Reshaping a nanobody against fungal ribosomal protein L12

The starting design is a 116-residue nanobody that has no well-defined place on its target, the fungal 60S ribosomal protein L12. Every structure and binding effect described here is a computed prediction, and nothing has been measured.

Target sequence: MPPKMDPNEIKVIHLRATGGEVGASSALAPKIGPLGLSPKKVGEDIAKATGDWKGLRVTVKLTIQNRQAAVSVVPSASSLVIKALKEPPRDRKKEKNIKHTKSVPLDEIINIARTMRFKSMAKDLKGTVKEILGTAFSTGCQVDGRSPKDVSDDIESGEIEIPEE

Starting nanobody: EVKLVESGGGLVQPGGSLRLSCAASGSLSDFLEVGWYRQTPGKQRDLVADIEGEAFFEYGDSVKGRFTISRDNTKNTVYLQMNSLKPEDTAVYYCYGSDYDWEEYWGQGTQVTVSS

Each design makes one or more swaps in the parent sequence, meaning the best sequence so far. Swaps are always in the nanobody, whose binding loops are CDR1, CDR2 and CDR3. Residues are numbered sequentially along each chain, without an antibody numbering scheme.

Design 1. E52W puts a large aromatic in CDR2, while W102E trades one for an acid in CDR3. Neither old residue has a reliable partner. Bottom line on the pair: poorer predicted binding. The nanobody's placement remains uncertain, and neither swap can be singled out.

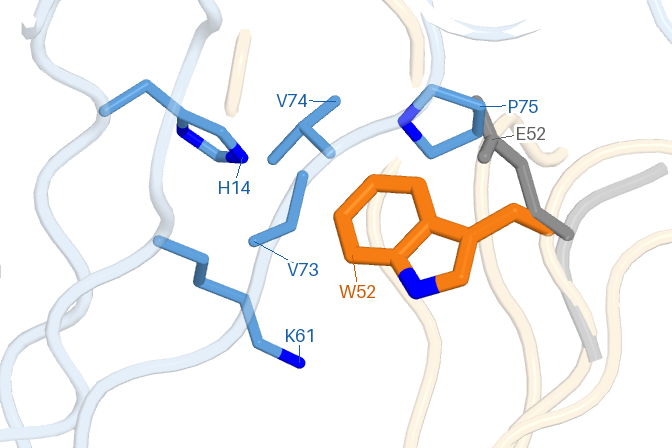
E52W near target His14, Lys61 and Val74, with the old binder overlaid on the new pose; the old side chain is gray, the new one orange and target residues blue. Each close-up shows one of several predicted models, with close polar atoms joined by dashes; only those that persist from model to model count as bonds in the text.

Design 2. E52M replaces the same unplaced glutamate with a flexible, nonpolar side chain. I'd call E52M a predicted loser for binding the target. No dependable contacts emerge to explain why.

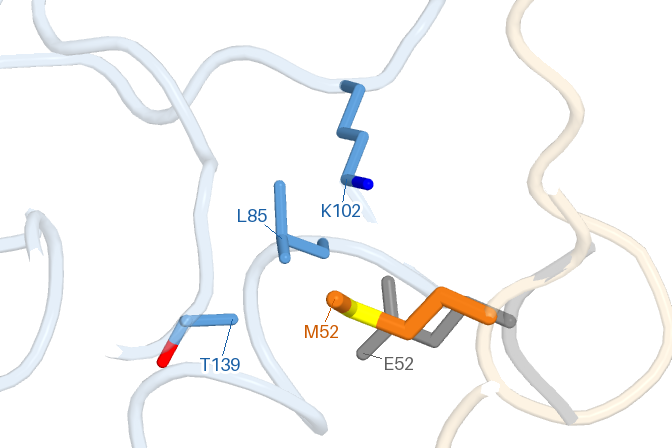
E52M near target Leu85, Lys102 and Thr139, with the old binder overlaid on the new pose.

Design 3. E33I exchanges a CDR1 acid, its partners unknown, for a branched hydrocarbon. Carrying E33I, the modelled complex appears less stable than the parent's. Losing the charge may matter, but the geometry is too unsettled to say.

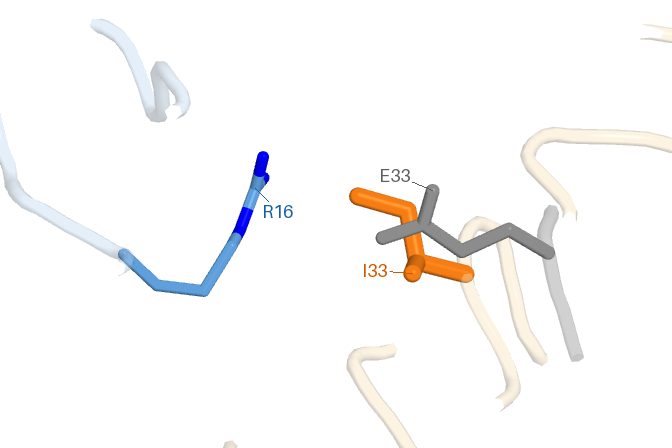
E33I beside target Arg16.

Design 4. F56L removes a CDR2 ring, while Y100F drops a hydroxyl and E104D shortens an acid in CDR3. None has established contacts. Our model estimates that the trio diminishes binding. With the docking still ambiguous, the cause stays open.

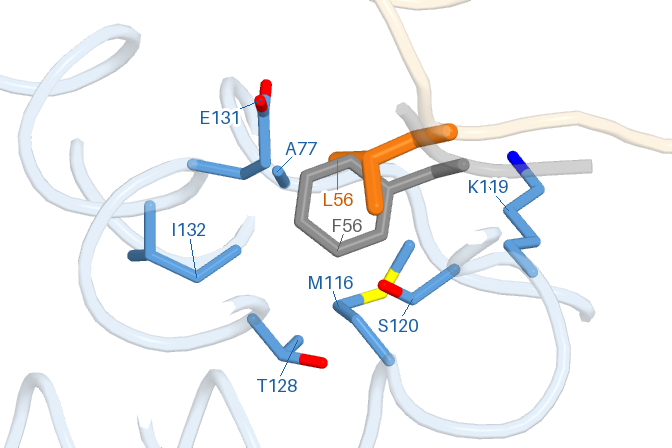
F56L among target Ala77, Met116, Lys119 and Ile132.

Design 5. E52H and F57V put histidine and a small hydrophobe at CDR2 positions with no settled partners. This variant shows reduced predicted binding to the target. Again, there is no trustworthy interface to interpret.

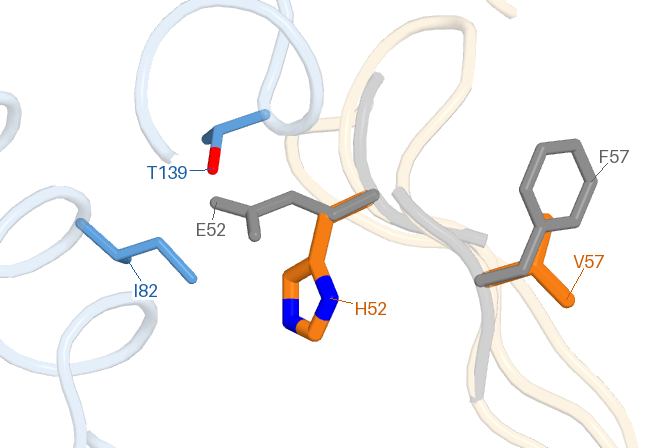
E52H and F57V near target Ile82 and Thr139, with the old binder overlaid on the new pose.

Design 6. Y100G strips the side chain from a CDR3 tyrosine whose contacts are uncertain. What happens to predicted binding is that it roughly stays put. Gly100 makes no lasting contact, and the ring seems dispensable here. The starting design remains the parent sequence.

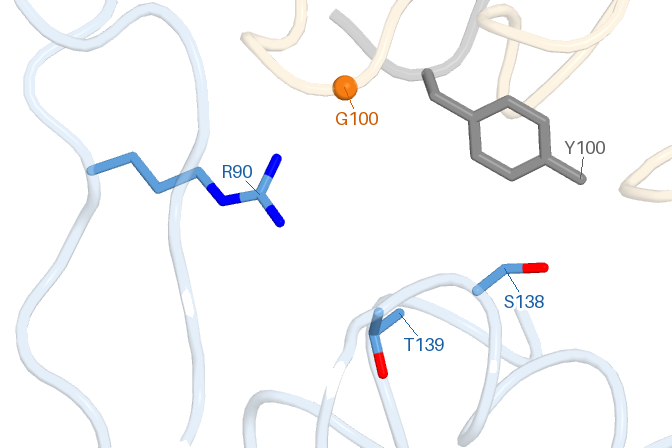
Y100G near target Arg90, Ser138 and Thr139.

Design 7. D30S, G53N and E104D alter one residue per loop, none with a defined partner. Bottom line on these swaps: greatly improved predicted binding, and all three enter the parent sequence. The nanobody now settles into place. Its Asn53 hydrogen-bonds to target Thr135, and its Asp104 forms salt bridges with target Arg16 and Arg57, also resting against the latter. Ser30 has no consistent partner. An acid plausibly suits those arginines, but E104D also appears in the weaker design 4, so credit belongs to the combination.

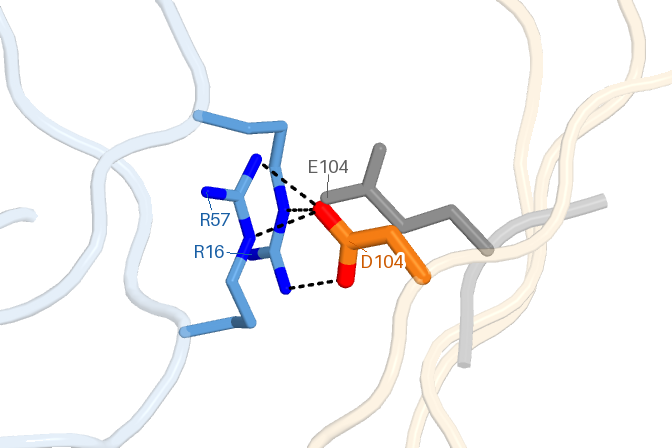
E104D beside target Arg16 and Arg57.

Design 8. W102L shrinks a tryptophan lying against target Leu56, Ser78, Ser79 and Ile82. I'd call W102L a loser for predicted binding. Leucine keeps most of these neighbours, exchanging Ser78 for Arg57, and nanobody Glu33 gains a hydrogen bond to target Ser76. The smaller side chain probably covers this patch less fully, and the parent keeps tryptophan.

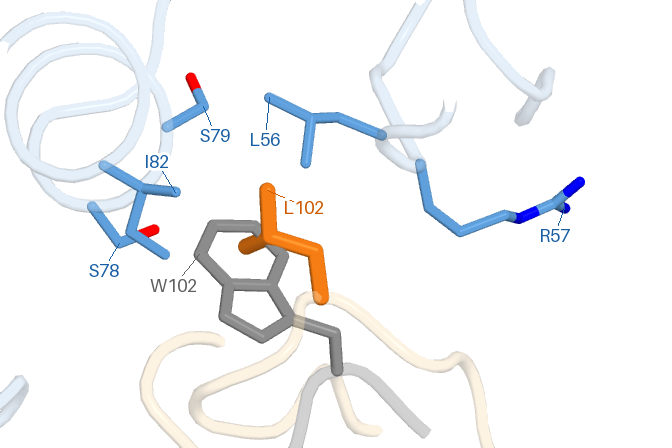
W102L among target Leu56, Arg57, Ser78, Ser79 and Ile82.

Design 9. E52Q turns an acid into an amide. In the parent, Glu52 nestles against target Ser76 and Ala77, hydrogen-bonding to the backbone of Ala77 and Ser78 and to the Ser78 side chain. Carrying E52Q, the modelled complex appears far less stable, and its defined arrangement disappears. These target residues lie where a helix begins, and exposed backbone NH groups at such sites favor a negative charge. That may be why matching glutamate's shape is insufficient.

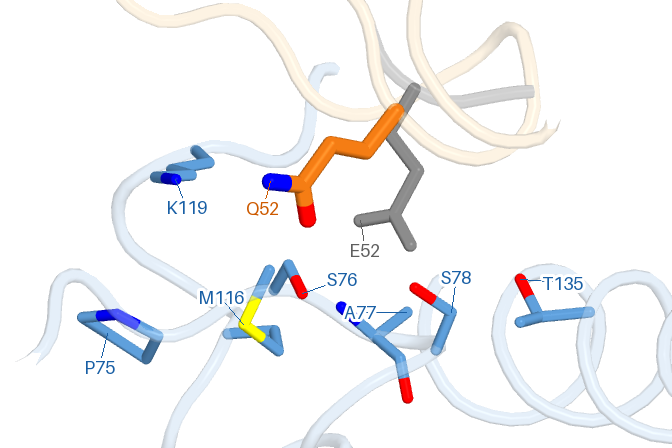
E52Q overlaid on the parent's pose, near target Ser76, Ala77 and Ser78.

Design 10. E52I offers a hydrophobe in place of the glutamate bonded to target Ala77 and Ser78. Our model estimates that E52I sharply diminishes binding. No clear docking survives, probably because isoleucine's side chain cannot accept those hydrogen bonds.

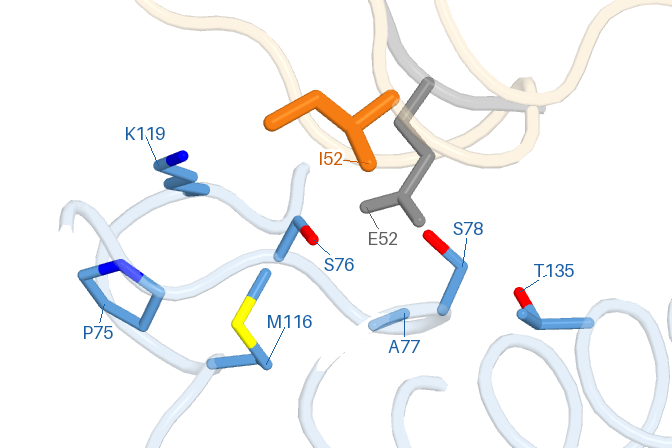
E52I overlaid on the parent's pose, near target Ser76, Ala77 and Ser78.

Design 11. E33Y enlarges a residue that only grazes target Arg16 and Ser76. The E33Y variant shows greatly reduced predicted binding. Tyr33 hydrogen-bonds to target Ser76, and new bonds reach target Gly134, Arg16 and Arg57. However, nanobody Asp46 and Ser98 lose their bonds to target His14 and Arg16, respectively, and Trp102 leaves target Ser78. This mixed exchange hardly explains so large a drop. Since E33I also fares poorly, negative charge near the target's Arg16 may matter.

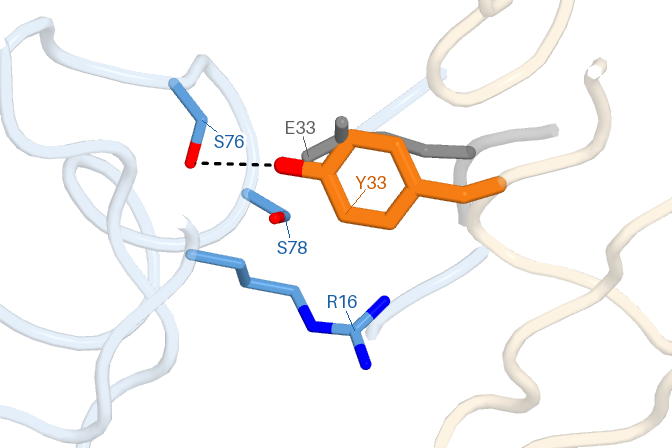
E33Y beside target Arg16, Ser76 and Ser78.

Design 12. E58Y replaces a CDR2 glutamate that leans on target Lys119 and forms a salt bridge with it. What happens to predicted binding is that it goes up substantially, so Tyr58 joins the parent sequence. It hydrogen-bonds to target His14 and fits against His14, Val74, Phe118 and Lys119. Elsewhere, nanobody Glu33 gains a salt bridge to target Arg16, which nanobody Tyr96 now touches, while Phe56 leaves target Thr128. Filling this partly hydrophobic site likely outweighs the lost charge pair.

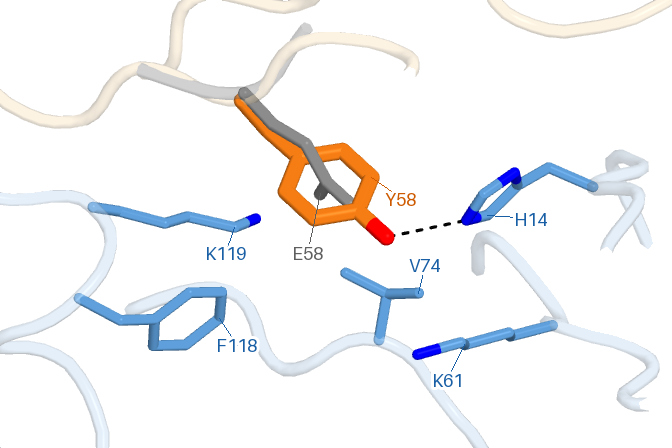
E58Y among target His14, Lys61, Val74, Phe118 and Lys119.

Design 13. N53A removes the amide bonded to target Thr135, and Y96W enlarges a CDR3 ring resting on target Arg16. Bottom line on the pair: predicted binding is essentially unaffected, and the parent stands. Trp96 still meets the arginine, but Ala53 has no steady partner. Nanobody Glu33 loses its salt bridge, and Gln44 its contact with target Ile13. Either these interactions are minor or the larger ring compensates.

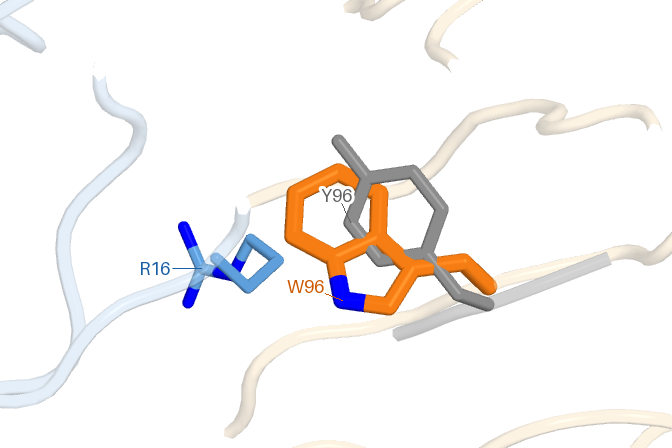
Y96W beside target Arg16.

Design 14. E52F puts an aromatic ring where glutamate meets target Ser76, Ala77 and Ser78. I'd call E52F a heavy loser for predicted binding. The nanobody no longer has a definite position, consistent with a bulky ring being unable to satisfy this polar site.

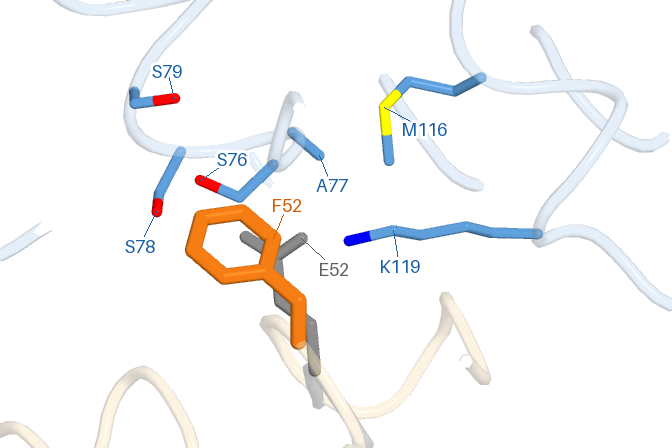
E52F overlaid on the parent's pose, near target Ser76, Ala77, Ser78 and Ser79.

Design 15. D99W and W102L change two CDR3 residues: Asp99 has no regular partner, while Trp102 touches target Leu56, Ser78 and Ile82. Carrying both, the modelled complex appears more stable than the parent's, and both are kept. Trp99 and Leu102 lie against target Arg92. Nanobody Asp101 gains a backbone-to-backbone hydrogen bond with target Arg57 and another hydrogen bond to target Ser78. The loop seems to rearrange, perhaps because tryptophan pairs well with arginine's flat, charged tip. That could explain why leucine fares differently than in design 8, though the parent has also changed and D99W is not tested alone.

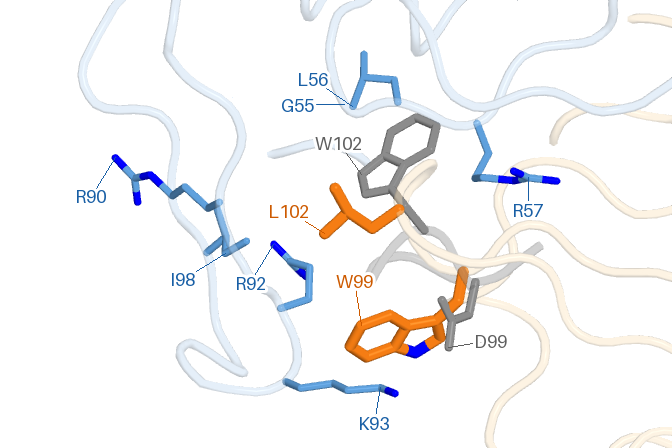
D99W and W102L near target Leu56, Arg57, Arg90, Arg92 and Lys93.

Design 16. E52M returns, this time replacing a glutamate with defined hydrogen bonds to target Ala77 and Ser78. Our model estimates that E52M greatly diminishes binding. The placement becomes unreliable, presumably because methionine offers glutamate's reach without its charged oxygens.

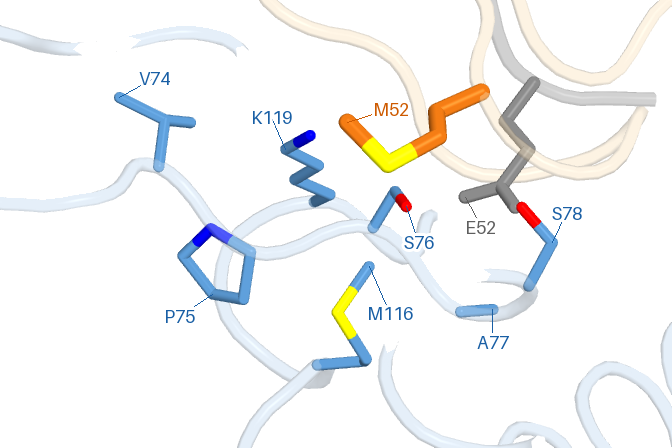
E52M overlaid on the parent's pose, near target Ser76, Ala77 and Ser78.

The best overall is design 15, carrying D30S, G53N, E58Y, D99W, W102L and E104D. It has a confidently modelled interface and is predicted to bind far better than the start.

Final nanobody: EVKLVESGGGLVQPGGSLRLSCAASGSLSSFLEVGWYRQTPGKQRDLVADIENEAFFYYGDSVKGRFTISRDNTKNTVYLQMNSLKPEDTAVYYCYGSWYDLEDYWGQGTQVTVSS

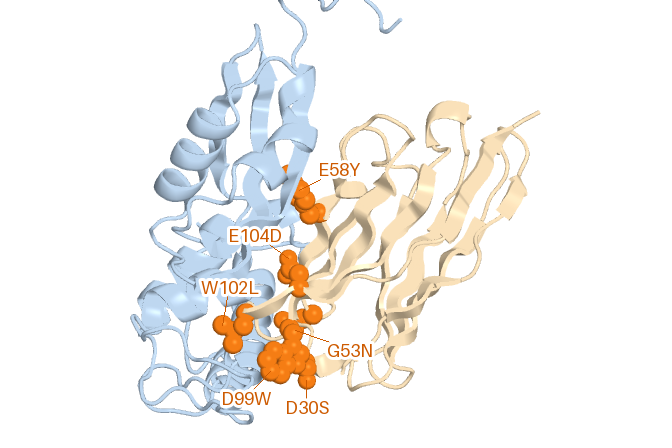
The whole final complex, with the target pale blue, the nanobody pale orange and side chains that differ from the start as orange spheres.

What does this target want? Most clearly, the predictions favor glutamate at nanobody position 52, bonded to the target helix at Ala77 and Ser78. Nearby they favor aromatics: Tyr58 against target His14, Val74, Phe118 and Lys119, and probably Phe56 against target Met116 and Ile132. Nanobody Phe57 adds a backbone hydrogen bond to target Lys119.

Around the target's basic residues, the predictions favor a mix of acids and rings. Nanobody Asp104 pairs with target Arg16 and Arg57, and Glu103 with target Lys93. Nanobody Tyr37, Tyr96 and Trp106 surround target Arg16, while Trp99, Tyr100 and Leu102 meet target Arg92. These preferences are less certain, resting on contacts and combined swaps.

The changes to avoid are replacing Glu52, even with glutamine, putting isoleucine or tyrosine at position 33, and shrinking Trp102 to leucine on its own.